Target, a putative endonuclease from Burkholderiales: MPRTPPAPSSTPYWLYLLECEGGVYYVGIAIDVERRFFQHLFGVGAKFTRARPPVRVLAAREYANKGAALRAELQVKSLPRARKLAFFAEAGAVLAE

Starting binder, a nanobody (VHH), numbered sequentially along its chain: QGQLVESGGGLVQPGGSLRLSCADAGDTSGTIFTAWYRQAPGKERELVARIDSDGDTNYADFVKGRFTISRDNAKSTLYLQMNSLKPEDTAMYYCARLERRRRLRFLRAYWGQGTRVTVSA

The site on the target combined a helical face (Glu34, Phe37, Phe38, Leu41, Phe42), a strand region from Val55 to Ala60, and the C-terminal tail from Val94 to Glu97. All structures and outcomes here were computed, and none was measured in an experiment.

In the starting model, the binder's Phe33, Leu47, Arg50, Leu98 and Leu107 covered the helical face. Its framework residues Glu44 and Arg45 formed salt bridges with target Arg50 and Glu21, respectively. CDR3 ran along the strand region and reached the tail. This design was the first incumbent, the running best on which mutations were made and against which they were judged.

Design 1 carried R108M in CDR3 and was inferior by the score. Binder Arg108 had rested against target Arg56 despite their like charges, whereas methionine only grazed target Val55 and Arg56. The lost packing may have outweighed any relief from repulsion, and arginine was kept.

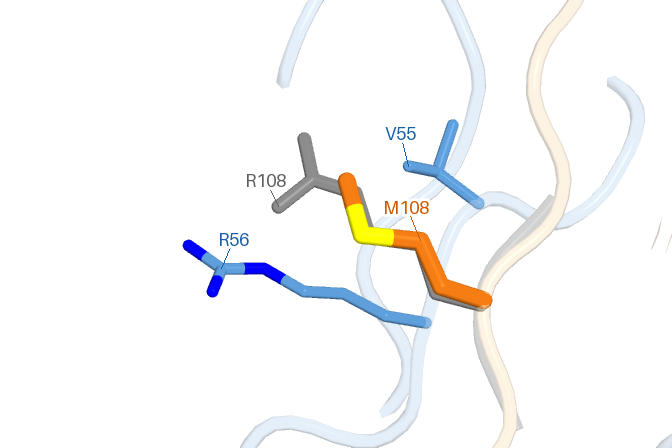
R108M beside target Val55 and Arg56, with the old side chain in gray, the new one in orange and target residues in blue. Only one of the repeated predictions is pictured each time, with dashes for its possible hydrogen bonds; the description keeps to bonds found in a majority of the models.

Design 2 combined F33L, R50P and L104I, one in each CDR, and was predicted to weaken binding greatly. Binder Phe33 had touched target Leu41 and Phe42, binder Arg50 had met the same Phe42, and binder Leu104 had lain on target Ala96 and Glu97. The variant could not be placed reliably, so there were no new contacts to read. Thinner cover over the helix or strain from proline were possible causes, but no mutation could be blamed individually.

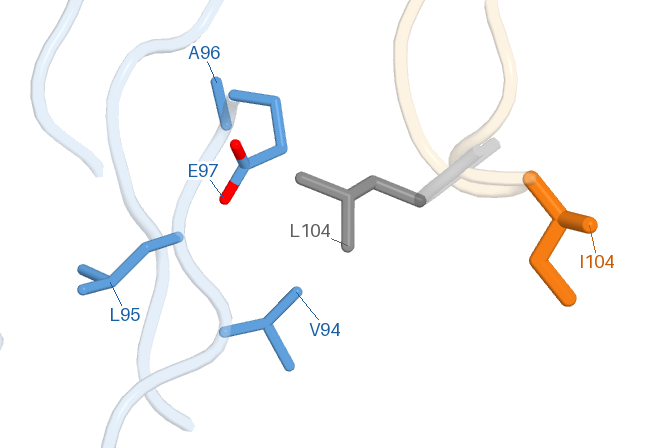
An overlay of L104I near target Val94, Leu95, Ala96 and Glu97.

With R100W, L104I and F106L, design 3 was far inferior by the score. In the incumbent, binder Arg100 formed a salt bridge with target Glu34, binder Leu104 met the tail, and binder Phe106 sat on target Val57, Ala60 and Val94. No dependable binding geometry emerged for the variant. Removing a charge partner and an aromatic ring together may have cost too much.

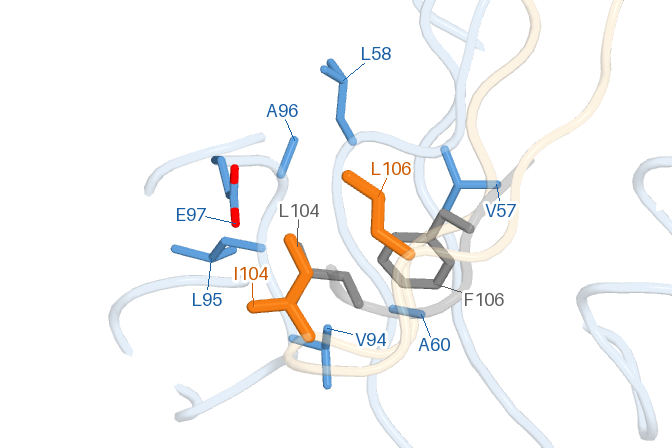
F106L and L104I with target Val57, Leu58, Ala60 and Val94 through Glu97.

Design 4 introduced R103S and L104R, which together were predicted to stabilize the complex. Binder Arg103 had made a salt bridge with target Glu97, and binder Leu104 had leaned on target Ala96 and Glu97. Neither replacement held a persistent contact, but the neighbouring binder Arg105 now settled against target Val94. Releasing the tip of the tail may have let CDR3 sit more comfortably, although the contacts alone did not explain the gain. Both mutations passed into the new incumbent.

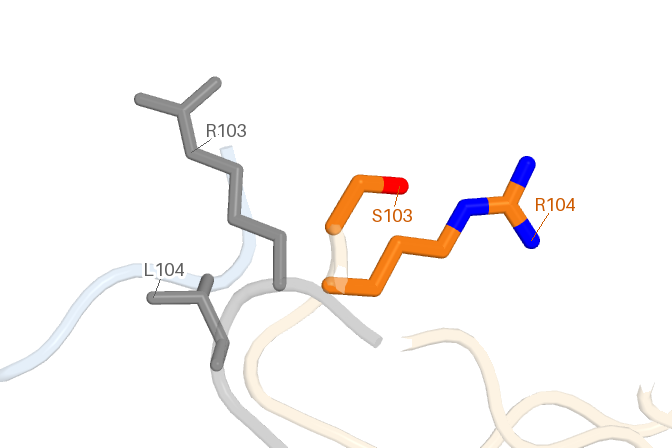
An overlay of R103S and L104R, with no target residue near enough to draw.

Design 5, bearing R100H, F106P and R108Y, was predicted to destabilize the complex severely. It replaced the binder's salt-bridge partner for target Glu34, the arginine lying against target Arg56, and the ring that by now covered target Val57, Ala60, Val94 and Ala96. Its position on the target was unresolved. One plausible cost was leaving that hydrophobic patch with no other ring to fill it.

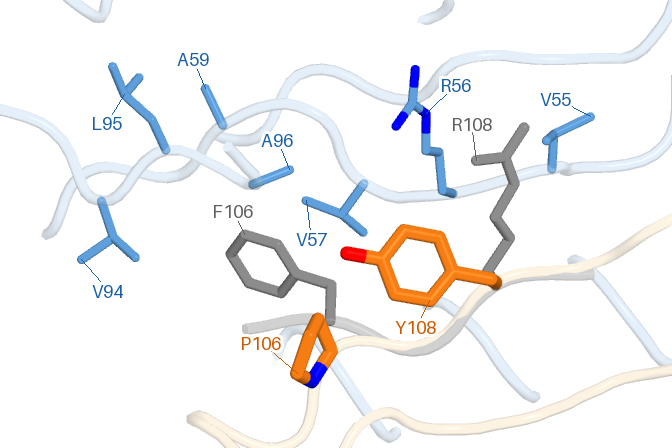
An overlay of F106P and R108Y with target Val55 through Val57, Ala59 and Val94 through Ala96.

The single CDR2 mutation R50K made design 6 superior by the score. Binder Arg50 had pressed against target Phe42, while lysine only brushed it. Lysine keeps the positive charge with a smaller end group, which may have been easier to accommodate beside the ring, but the lighter contact offered no clear explanation. This design became the incumbent.

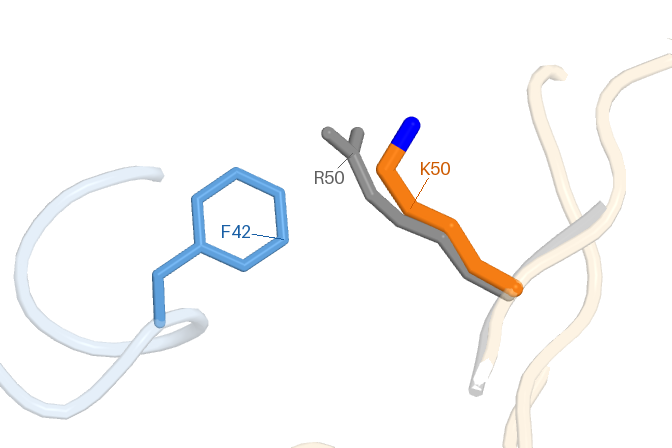
R50K on the binder next to target Phe42.

In design 7, R105W, F106I and R108Q were predicted to weaken binding sharply. Binder Trp105 kept arginine's contact with target Val94 and also reached target Trp14 and Val33, and binder Gln108 stayed against target Arg56. Binder Phe33 and Ala109 gained packing on target Phe38 and Val55, respectively. Binder Ile106, however, retained only target Ala96 from the patch that phenylalanine had covered. The additions elsewhere apparently could not make up for uncovering it.

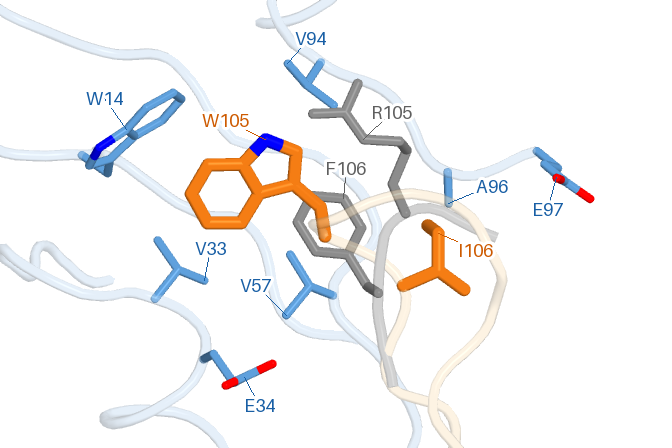
R105W and F106I among target Trp14, Val33, Glu34, Val57, Val94, Ala96 and Glu97.

Design 8 contained R105F alone and was inferior to the incumbent by the score. Like tryptophan, binder Phe105 extended from target Val94 to Trp14 and Val33, and binder Arg101 gained a salt bridge with target Glu97. Meanwhile, binder Phe106 lost its hold on target Val57 and Val94. This suggested that the adjacent rings competed, with the new one drawing its neighbour off the patch.

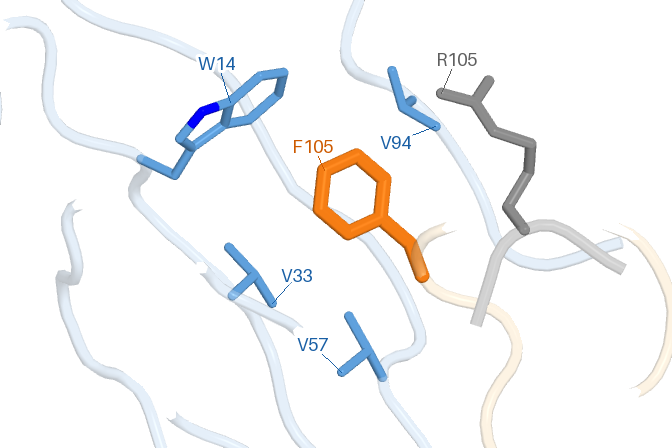
An overlay of R105F with target Trp14, Val33, Val57 and Val94.

Pairing L98I with R105F in design 9 was predicted to destabilize the complex. Binder Leu98 had touched target Phe38 and Leu41, but isoleucine, which branches closer to the backbone, reached only Leu41. Binder Phe105 met target Trp14 as well as Val94, while binder Ile32 picked up target Phe38 and binder Phe106 picked up target Leu95. Since R105F had already been unfavorable alone, the share due to L98I remained uncertain.

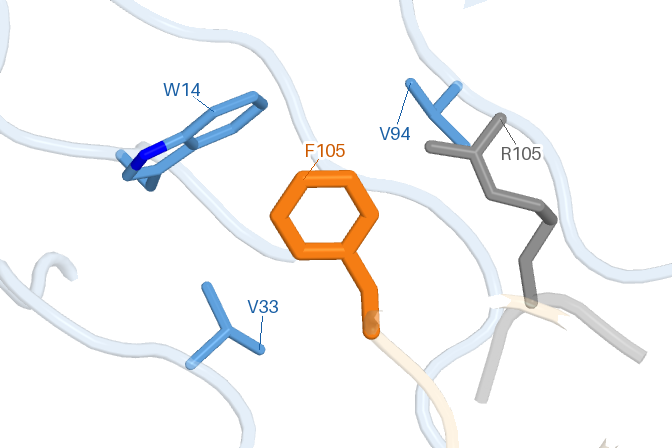
An overlay of R105F with target Trp14, Val33 and Val94.

Design 10 carried F106L and A109W and proved far inferior by the score. Binder Phe106 had filled the patch between strand and tail, and binder Ala109 had made a backbone-to-backbone hydrogen bond with target Val55. The modelled complex was too uncertain to interpret. Such a bond requires the chains to approach closely, which tryptophan may have obstructed, and leucine may have covered the patch less well. Design 6 remained the incumbent.

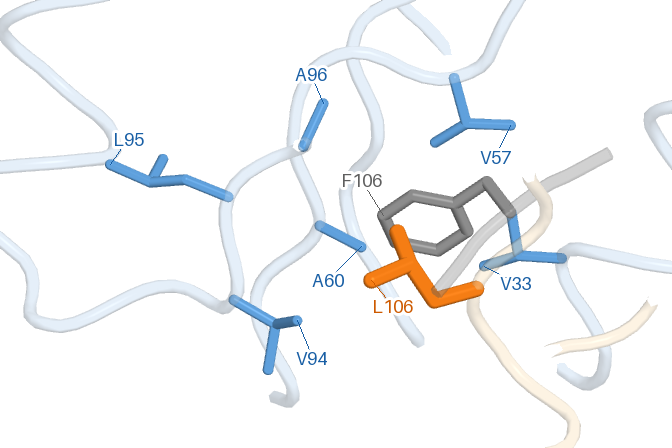
F106L with target Val33, Val57, Ala60 and Val94 through Ala96.

Design 11 brought together R105F, F106P and R108K and was predicted to strengthen binding. Where binder Arg105 had touched only target Val94, Phe105 now spread over target Val57, Ala59, Ala60, Val94, Leu95 and Ala96. It took over the patch from binder position 106, where proline merely skimmed target Glu34. Binder Lys108 lay against target Val55 and Arg56, and binder Arg104 gained target Val94. Both Lys108 and Arg101 of the binder sat near the like charge of target Arg56.

R105F and F106P had each appeared in inferior designs, so their value evidently depended on context. The likeliest reading was that the patch accommodated one ring, and that proline removed the competitor and perhaps shaped the loop to present Phe105. The contribution of R108K was not isolated. All three mutations were carried forward.

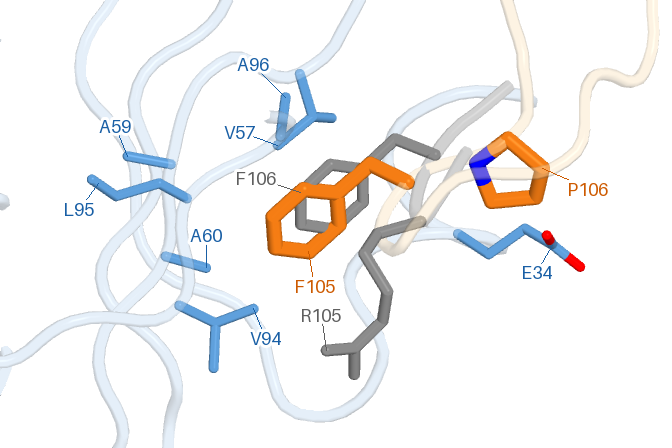
R105F and F106P with target Glu34, Val57, Ala59, Ala60 and Val94 through Ala96.

S103T left design 12 about level with the incumbent by the score. In the rearranged loop, binder Ser103 had hydrogen-bonded to the backbone of target Ala96, whereas threonine made no lasting contact. That bond therefore seemed to contribute little. Serine stayed.

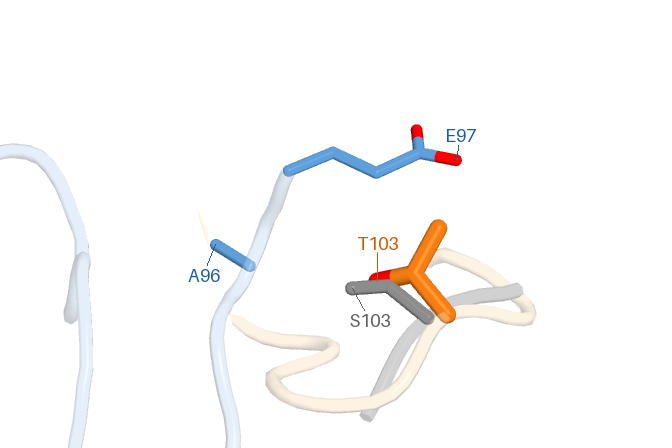
S103T beside target Ala96 and Glu97.

For design 13, with R100N, S103Y and L107F, the prediction was weaker binding. Binder Asn100 lost the salt bridge to target Glu34, and binder Tyr103 traded the hydrogen bond to target Ala96 for a glancing contact. Binder Phe107 met target Glu34, Phe37 and Phe38 as leucine had, while binder Leu47 came away from target Phe42. The missing charge pair was a reasonable suspect, though the mutations were not tested separately.

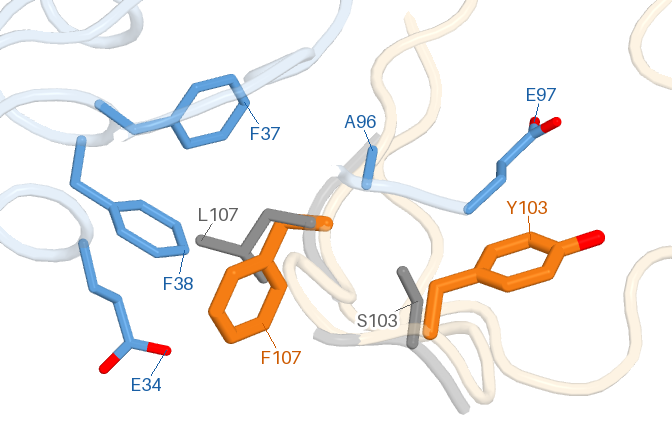
L107F and S103Y with target Glu34, Phe37, Phe38, Ala96 and Glu97.

L98W, the only mutation in design 14, was predicted to destabilize the complex greatly. Binder Leu98 had fitted against target Phe38 and Leu41, and with tryptophan there the binder found no convincing placement. The loss belonged to this one position, probably because the bulky indole had too little room against the helix.

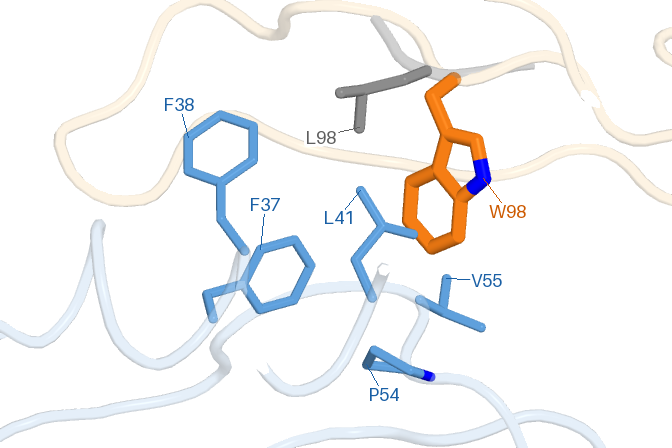
L98W with target Phe37, Phe38, Leu41, Pro54 and Val55.

Design 15 combined F105I and L107A and was far inferior by the score. Binder Phe105 had covered the patch between strand and tail, and binder Leu107 had rested on target Glu34, Phe37 and Phe38. No trustworthy arrangement was obtained for the variant. Shrinking both side chains presumably removed hydrophobic packing from both surfaces at once.

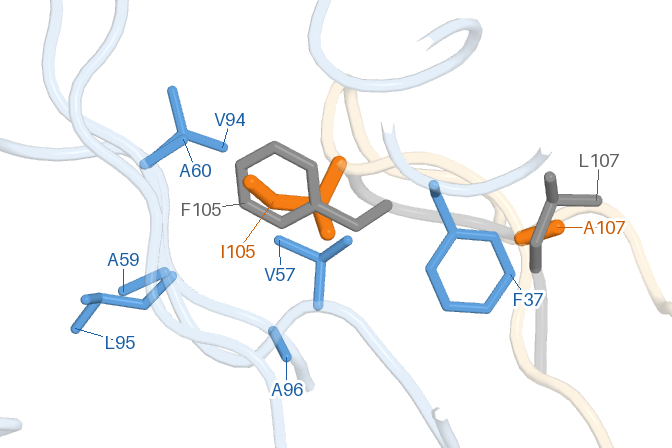
F105I and L107A with target Phe37, Val57, Ala59, Ala60 and Val94 through Ala96.

S103N and L107Y, in design 16, were predicted to weaken binding. Binder Asn103 preserved the hydrogen bond to the backbone of target Ala96. Binder Tyr107 kept leucine's contacts on the helix and added a hydrogen bond to target Glu34, but binder Arg100 lost its salt bridge to that same glutamate. The hydroxyl may have displaced a more valuable charged partner.

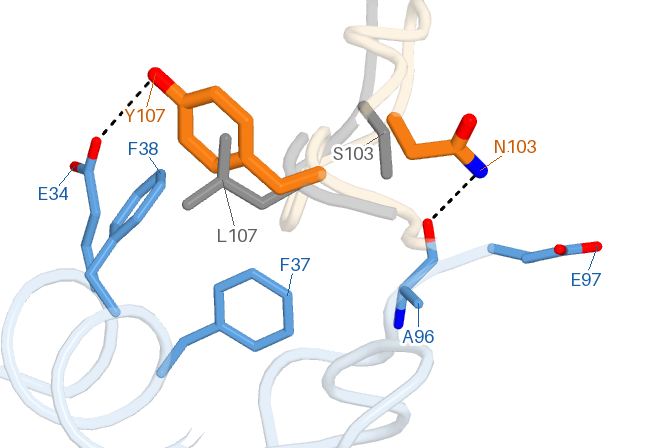
L107Y and S103N with target Glu34, Phe37, Phe38, Ala96 and Glu97.

Design 17 carried R104Y, which was predicted to leave binding essentially unchanged. Binder Tyr104 leaned on target Val94 as arginine had, suggesting that this contact required neither a charge nor a ring in particular. The mutation was not adopted.

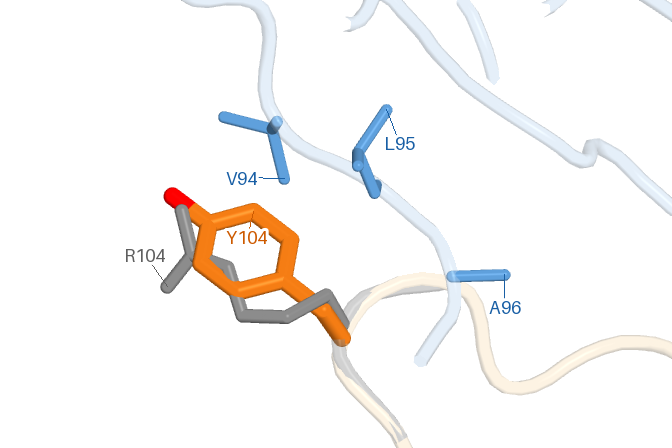
R104Y beside target Val94, Leu95 and Ala96.

The best design overall was design 11, which had accumulated R50K, R103S, L104R, R105F, F106P and R108K. It was far superior to the start by the score, and its interface was predicted with confidence.

Final sequence: QGQLVESGGGLVQPGGSLRLSCADAGDTSGTIFTAWYRQAPGKERELVAKIDSDGDTNYADFVKGRFTISRDNAKSTLYLQMNSLKPEDTAMYYCARLERRRSRFPLKAYWGQGTRVTVSA

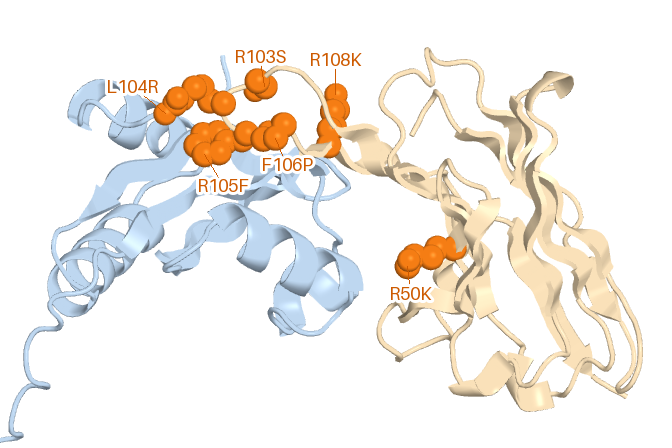
The whole final complex, with the target in pale blue, the binder in pale orange and the side chains that differ from the start as orange spheres.

Taken together, the predictions favored a single aromatic ring seated on the target patch around Val57, Ala60 and Val94 through Ala96. The best arrangement used binder Phe105, accompanied by Pro106 and Lys108. Against the target's helical face they favored medium-sized aliphatic side chains, binder Leu98 and Leu107, with binder Arg100 paired to target Glu34. A long basic residue at binder position 108 suited the strand despite the nearby target Arg56, and lysine was preferred to arginine at binder position 50. Binder positions 103 and 104 appeared more permissive.

Other contacts were shared by the starting and final models. Binder Phe33 and Leu47 covered target Phe42, and binder Glu44 and Arg45 kept their salt bridges. Binder Tyr37, Ala109 and Trp111 hydrogen-bonded to the target backbone at Leu41, Val55 and Pro54, respectively.

The predictions disfavored tryptophan at binder position 98, methionine at 108, and adjacent phenylalanines at 105 and 106. On the less direct evidence of combined mutations, they also argued against leaving the hydrophobic patch without a ring, breaking the salt bridge to target Glu34, shrinking binder Leu107 or adding bulk at binder Ala109.